Nanobody variants against a Campylobacter thiamin biosynthesis protein

The target, a thiamin biosynthesis protein from Campylobacter or one domain of it: MLEVSLNGKILKLEYDMSVQEFLASLGFDMKFIALERDGEILAKTNWQDTMMSGGKRYEVVEFVGGG

The starting binder, a nanobody: QVQLQESGGGLVQPGSSLRLSCAASGFTFDKYIMAWVRQAPGKGPEWVSSIAAKHFIDWYATSVKGRFSISRDNPSKTLYLQMNSLRPEDSAVYYCARQLSPFNEMLLPYRGQGTQVTVSS

Modelled complex:
Amino acid sequence: MLEVSLNGKILKLEYDMSVQEFLASLGFDMKFIALERDGEILAKTNWQDTMMSGGKRYEVVEFVGGG
Amino acid sequence: QVQLQESGGGLVQPGSSLRLSCAASGFTFDKYIMAWVRQAPGKGPEWVSSIAAKHFIDWYATSVKGRFSISRDNPSKTLYLQMNSLRPEDSAVYYCARQLSPFNEMLLPYRGQGTQVTVSS
């Protein structure tokens, strides 16, 4: 079990998962978002092979579908 | 059409536990974040907890963290809220809701009729 910060919210992850799995589980439109981890962009090409890490601060920015 | 039916409320003493259920139909349940929201008499709605479409990510309002546990069973299209160590301030109508935005827990266009939870000595 991990806790991570996403846009200031503390989320509980019951097991380890990739960044790809995490974002898909939350229902983001993957085409129109960017992801930062501790202030650095995580490129979309790396999401499948990058695991979510406890204690890190994640920020999702939605470019087109944000309303 | 979206249908949500809450159940499991009741009148209980402080310190008790209750488990709420919500039966969902009319939409692809496993593609949406689901949430519990509560409303006490004379107050605005208060978000309680959310759970991702996959049941492995969940988050809570500070007032209930450590006492409440949200879960879901996607095959049966059912959402749950396990409420432990209940307090009088938890008394409210509890609503199951489909959450449309991971960025805003108050963006809840569809909710059920609610189930009453009353905690009193």

The binder's CDR2 loop forms backbone hydrogen bonds with target Lys12 and Glu14, beside a hydrophobic patch of Leu11, Leu13, Met17, Phe22 and Leu26. CDR1 reaches target Leu26, and CDR3 lies around target Asn7, Lys9 and Phe28. Numbering is sequential along each chain, with no antibody scheme.

All structures and binding effects here are model predictions, so experiments might show otherwise. Each trial changes the incumbent, the best binder so far, and is compared with it.

Trial 1. Does predicted binding get worse or better with p.Phe103Leu?

Result: Most likely neither, and the incumbent stays. In CDR3, leucine keeps phenylalanine's contacts with target Asn7, Phe28 and Glu62, trades Val60 for Leu6, and adds a backbone hydrogen bond to Lys9. An aromatic ring seems dispensable here.

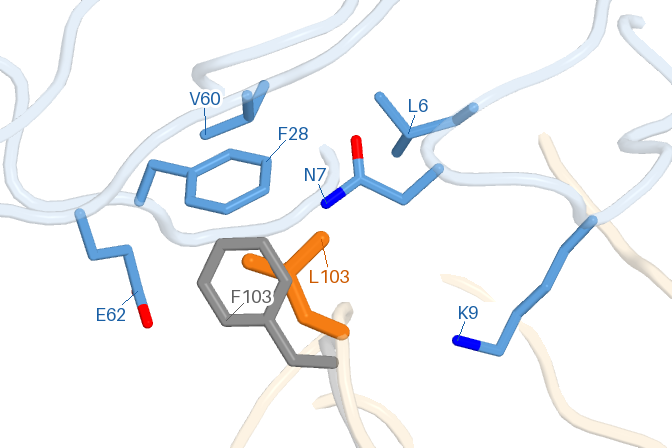
The p.Phe103Leu change, with the old side chain gray, the new one orange, and target residues including Leu6 and Phe28 blue. Dashes in these pictures mark polar contacts in a single prediction; the text follows the consensus of the predictions, so the two can differ.

Trial 2. Does p.Ile57Tyr/p.Asp58Trp/p.Phe103Tyr compromise recognition of the target?

Result: Yes, predicted recognition is severely compromised. The variant cannot be placed reliably, so its contacts are unknown. Larger CDR2 side chains may crowd the hydrophobic patch and target Lys12, but no single change can be blamed.

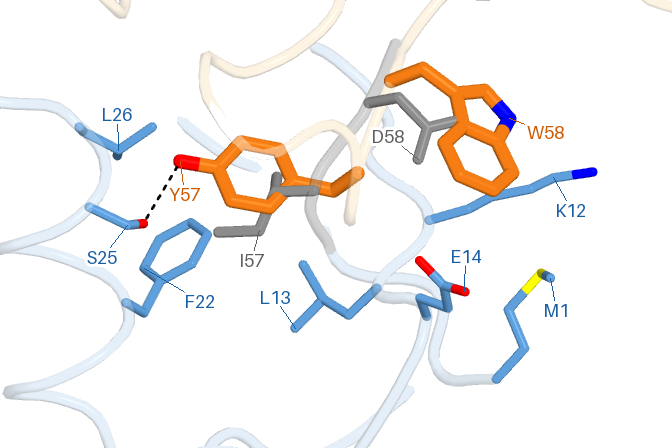
The p.Ile57Tyr/p.Asp58Trp changes near target Lys12, Leu13 and Phe22.

Trial 3. Does the binder bind the target better with p.Ile57Asp?

Result: No, it is predicted to bind far worse. Binder Ile57 touches the whole hydrophobic patch. Aspartate yields no dependable structure, plausibly because burying a charge among nonpolar side chains is costly.

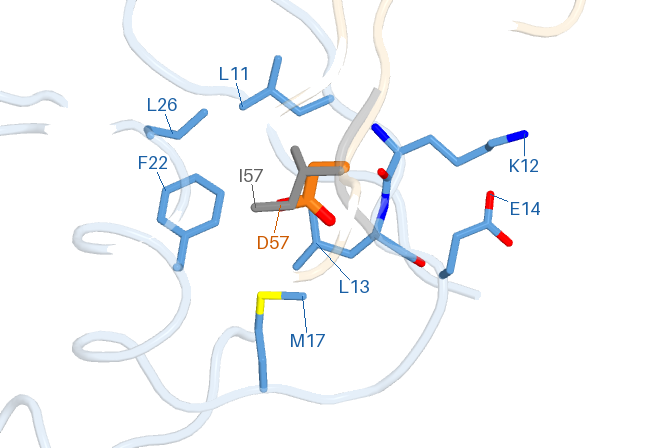
The p.Ile57Asp change laid onto the incumbent's pose, with target Leu11, Leu13 and Phe22.

Trial 4. If only improved binding counts, does p.Phe56Arg/p.Trp59Phe/p.Phe103Asp qualify?

Result: It doesn't; computed binding drops sharply. In the incumbent, Phe56 rests against target Glu14 and Tyr15, Trp59 against Leu11 and Leu26, and Phe103 against Phe28 and Val60. The new arrangement is uncertain, but replacing two rings with charges and shrinking another probably sacrifices packing.

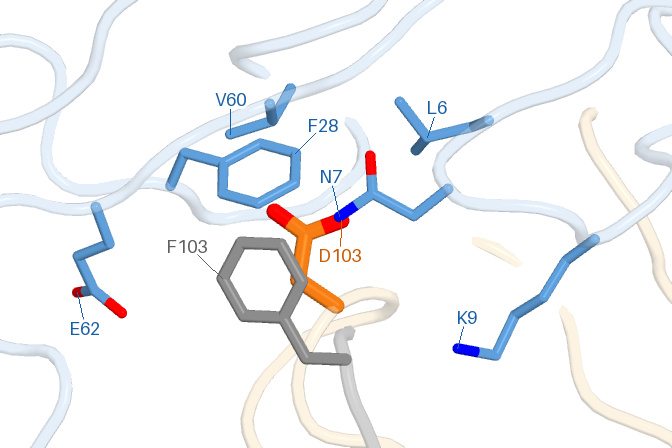
The p.Phe103Asp change laid onto the incumbent's pose, with target Phe28 and Glu62.

Trial 5. Is binding expected to get worse or better with p.Pro102Thr?

Result: Worse, most likely. Pro102 in CDR3 leans on target Phe28, while threonine's position is unclear. A polar, more flexible residue may suit that aromatic surface less well.

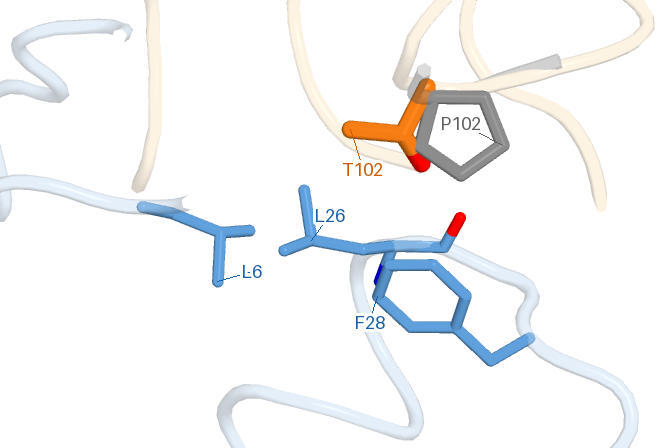
The p.Pro102Thr change near target Leu6, Leu26 and Phe28.

Trial 6. Does p.Ile57Leu/p.Phe103His compromise recognition?

Result: Yes, modelled recognition suffers greatly. The changes affect contacts with both the target's hydrophobic patch and its Phe28 region. With no trustworthy structure for the variant, either or both could be responsible.

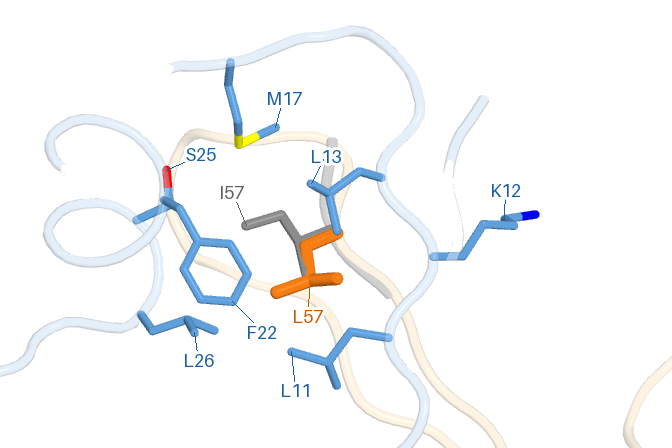
The p.Ile57Leu change overlaid on the incumbent's pose, with target Leu13 and Phe22.

Trial 7. Does the binder bind better with p.Trp59Tyr/p.Pro102Ser/p.Asn104Ser?

Result: No, far worse in the prediction. Binder Trp59 covers target Leu11 and Leu26, and binder Pro102 meets Phe28, while Asn104 in CDR3 has no lasting contact. Smaller, more polar residues at 59 and 102 may cover less, though the new contacts are unresolved.

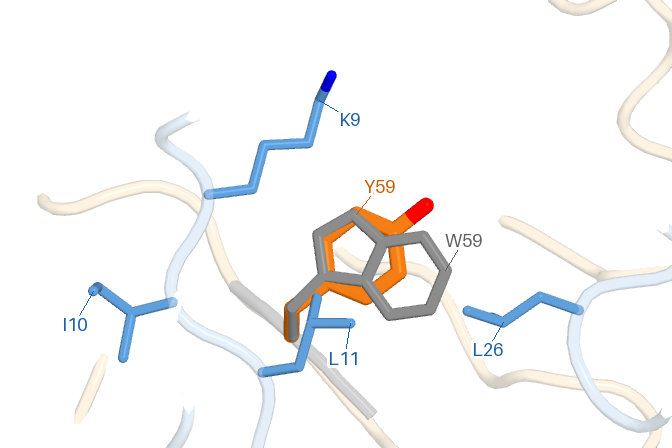
The p.Trp59Tyr change overlaid on the incumbent's pose, with target Leu11 and Leu26.

Trial 8. Does p.Ile57Leu alone qualify as an improvement?

Result: It doesn't; predicted binding falls steeply. The variant has no reliable placement, and this change is enough to account for trial 6. Leucine matches isoleucine in size and nonpolar character but branches differently, suggesting that the patch selects for shape.

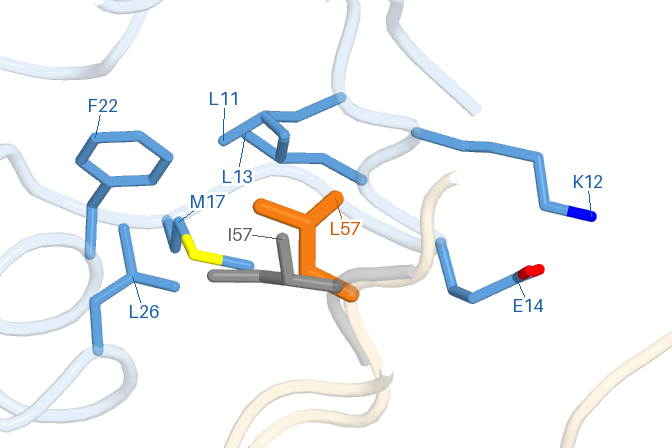
The p.Ile57Leu change on the incumbent's pose, with target Leu11, Met17 and Leu26.

Trial 9. Does modelled binding get worse or better with p.Phe56Leu/p.Ile57Arg?

Result: Far worse, most likely. The binder loses its ring beside target Tyr15 and brings a long, charged side chain to the hydrophobic patch. The geometry is uncertain, but trials 3 and 8 make position 57 the likelier cause.

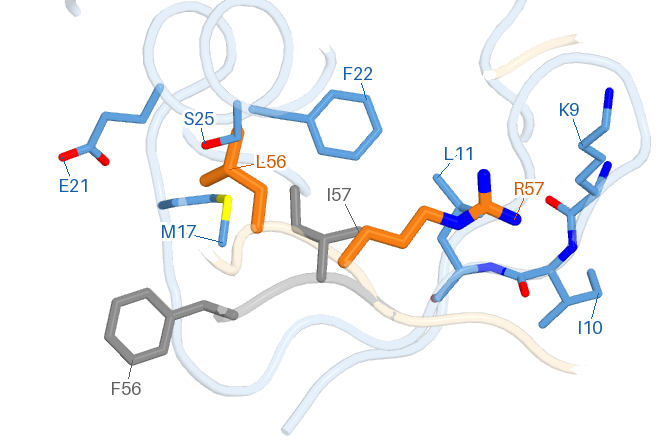
The p.Phe56Leu/p.Ile57Arg changes on the incumbent's pose, with target Leu11, Met17 and Phe22.

Trial 10. Does p.Asp58Thr/p.Phe103Leu compromise recognition?

Result: No, predicted recognition improves, and both changes are carried forward. In CDR2, Thr58 keeps the backbone hydrogen bond to target Lys12 but gives up aspartate's packing and salt bridge there. Binder Leu103 again trades target Val60 for Leu6, and binder Ala52 eases away from target Ser25.

Since p.Phe103Leu alone is neutral, the gain probably depends on Thr58. Asp58 sits near the target's negatively charged Glu14, and relieving that repulsion may outweigh losing the salt bridge.

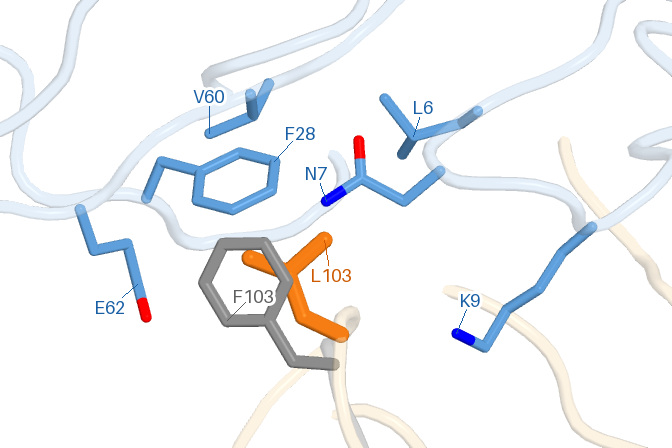
The p.Phe103Leu change near target Leu6, Asn7 and Phe28.

Trial 11. Does the binder bind better with p.Ala52Leu/p.Leu103Phe/p.Glu105Ser?

Result: No, computed binding is far worse. Serine cannot keep the salt bridge from CDR3 Glu105 to target Lys9, and leucine may be too large where CDR2 Ala52 grazes target Ser25 and Leu26. Binder position 103 also regains its ring. Without a dependable structure, the cause stays open.

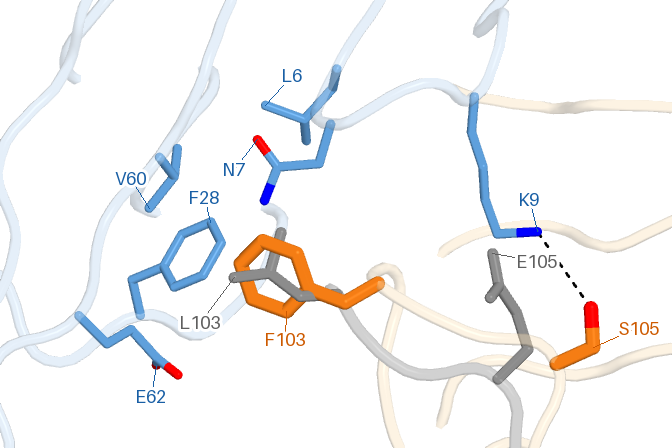
The p.Leu103Phe/p.Glu105Ser changes near target Lys9 and Phe28.

Trial 12. With a budget only for stronger binders, does p.Ile33Trp qualify?

Result: It doesn't; expected binding goes far down. Ile33 in CDR1 sits against target Leu26. Tryptophan may be too bulky for that space, although its contacts cannot be established.

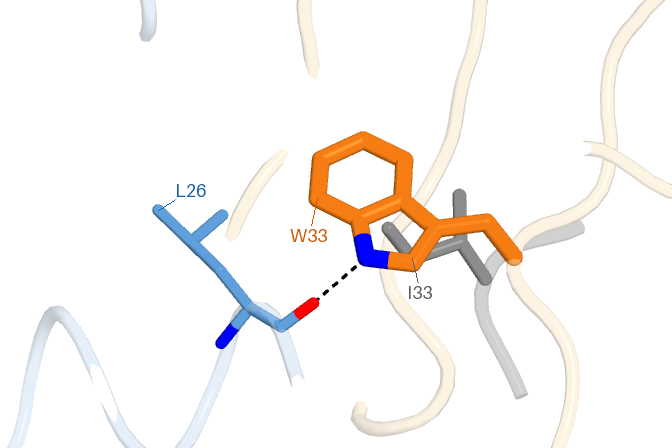
The p.Ile33Trp change beside target Leu26.

Trial 13. Does predicted binding get worse or better with p.Pro109Asp?

Result: Better, most likely, and the change is kept. Neither residue at this CDR3 position steadily touches the target, and binder Ile33 loosens its contact with target Leu26. The contacts do not explain the gain.

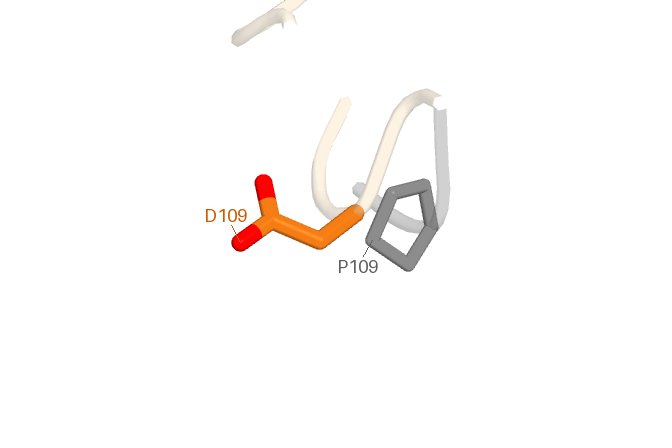
The p.Pro109Asp change, with no target residue near enough to draw.

Trial 14. Does p.Leu103Val/p.Glu105Tyr compromise recognition?

Result: Yes, computed recognition is badly compromised. The binder's shorter Val103 still meets target Leu6 and Asn7 but loses Phe28 and the backbone hydrogen bond that Leu103 makes to Lys9 in this incumbent. Binder Tyr105 lies against Lys9 without glutamate's salt bridge. Both reach and charge may matter.

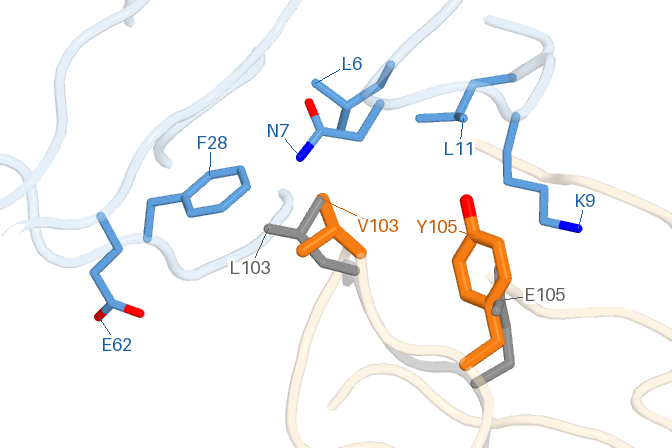
The p.Leu103Val/p.Glu105Tyr changes near target Leu6, Lys9 and Phe28.

Trial 15. Does the binder bind better with p.Phe56Ser/p.Pro102Met/p.Leu103Phe?

Result: No, predicted binding is about the same, so the incumbent stays. Binder Ser56 keeps the backbone bond to target Glu14 but loses Tyr15. Binder Phe103 loses target Leu6 and the Lys9 hydrogen bond, and binder Glu105 stops packing against Lys9. However, binder Met102 adds target Leu6 and Leu11 to proline's Leu26 and Phe28, and binder Ala52 regains Ser25. Gains and losses may cancel.

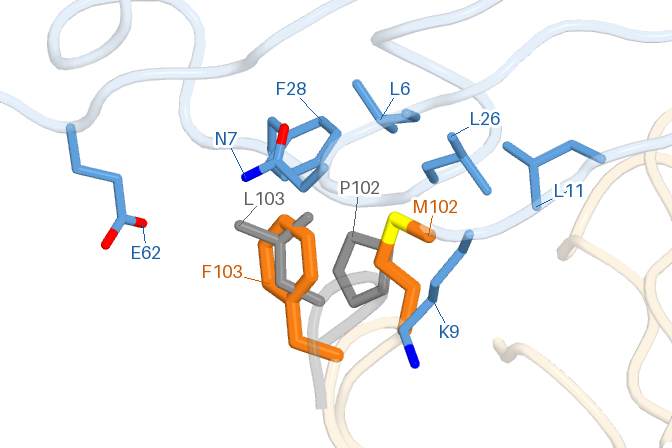
The p.Pro102Met/p.Leu103Phe changes near target Leu6, Leu11 and Phe28.

Trial 16. Does p.Lys54Trp/p.Ile57Tyr/p.Trp59Asp qualify as a stronger binder?

Result: It doesn't; modelled binding is much weaker. In CDR2, Lys54 only brushes target Ser25, whereas Ile57 and Trp59 both cover Leu11 and Leu26. Putting bulk and charge against those leucines is a plausible cause, though no reliable complex emerges.

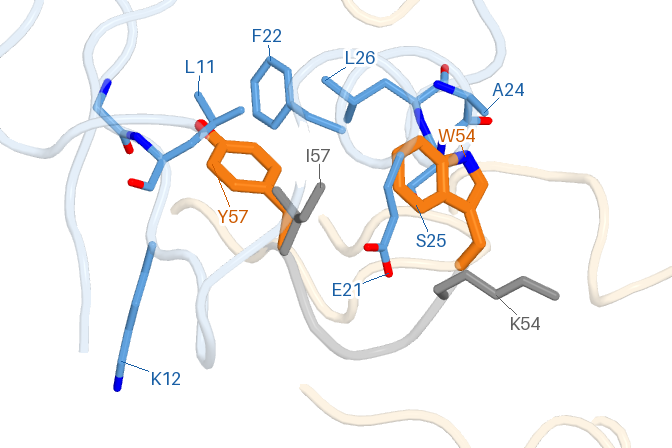
The p.Lys54Trp/p.Ile57Tyr changes on the incumbent's pose, with target Phe22, Ser25 and Leu26.

Trial 17. Is binding expected to get worse or better with p.Ile33Leu/p.His55Asn/p.Phe56Val?

Result: Better, most likely, and all three changes are kept. Binder Leu33 turns a glancing contact with target Leu26 into firm packing. In CDR2, Asn55 skims target Glu14 as histidine does, and Val56 retains the Glu14 backbone bond and Tyr15 contact. The leucine pairing may help, but no variant isolates it.

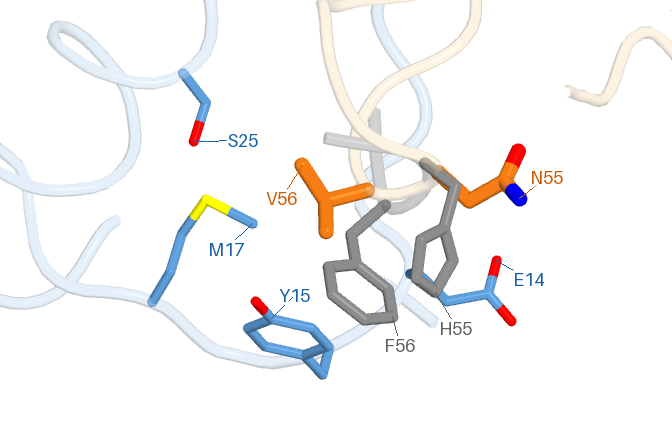
The p.His55Asn/p.Phe56Val changes near target Glu14 and Tyr15.

Trial 18. Does p.Asn55Gly/p.Val56Phe compromise recognition?

Result: No, predicted recognition improves, and this variant becomes the incumbent. Binder Gly55 remains at the fringe of target Glu14. Binder Phe56 keeps valine's contacts and adds packing against Glu14. The larger ring may cover more surface and glycine may ease the loop's turn, but their shares cannot be separated.

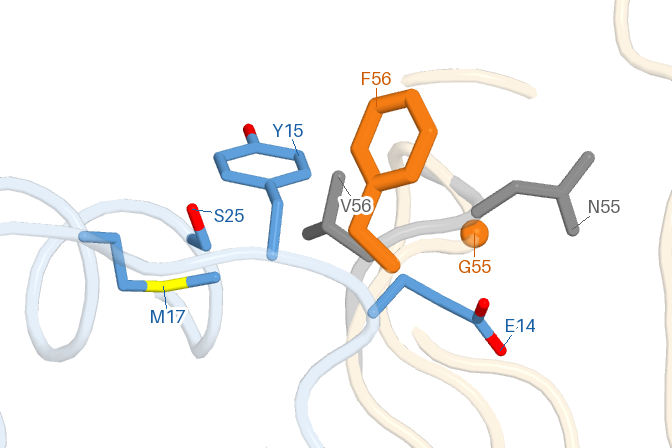
The p.Asn55Gly/p.Val56Phe changes near target Glu14 and Tyr15.

The best design overall carries p.Ile33Leu/p.His55Gly/p.Asp58Thr/p.Phe103Leu/p.Pro109Asp and is predicted to bind far better than the start.

Its sequence: QVQLQESGGGLVQPGSSLRLSCAASGFTFDKYLMAWVRQAPGKGPEWVSSIAAKGFITWYATSVKGRFSISRDNPSKTLYLQMNSLRPEDSAVYYCARQLSPLNEMLLDYRGQGTQVTVSS

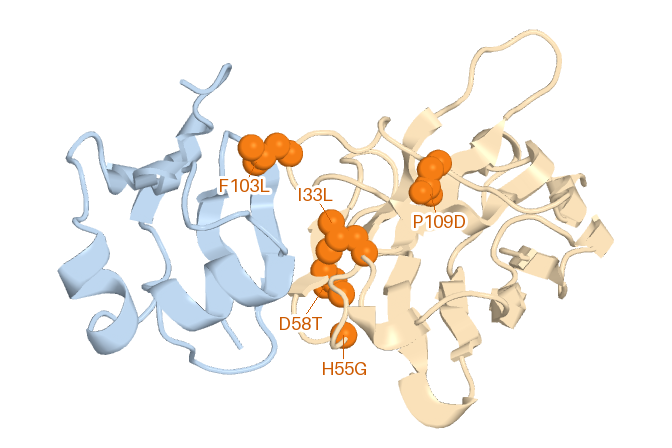
The whole final complex, with the target pale blue, the binder pale orange, and side chains that differ from the start as orange spheres.

Against this target, the predictions favor a CDR2 whose backbone pairs with target Lys12 and Glu14 while binder Ile57 fills the hydrophobic patch. Around it, the best design has Phe56 against target Glu14 and Tyr15, uncharged Thr58 opposite Lys12, Trp59 over Lys9, Leu11 and Leu26, and Leu33 against Leu26. Binder position 56 appears more tolerant than 57.

In CDR3, they favor nonpolar Pro102 and Leu103 around target Phe28, and acidic Glu105 opposite target Lys9. Framework Lys65 forms a salt bridge with target Glu3 but is untested, and binder Asp109 helps without steady contact. The predictions argue against charge or even altered branching at binder position 57, tryptophan at 33 and threonine at 102. Less certainly, because the evidence comes from combined changes, they also discourage replacing binder Trp59 or Glu105 and placing polar residues at 103.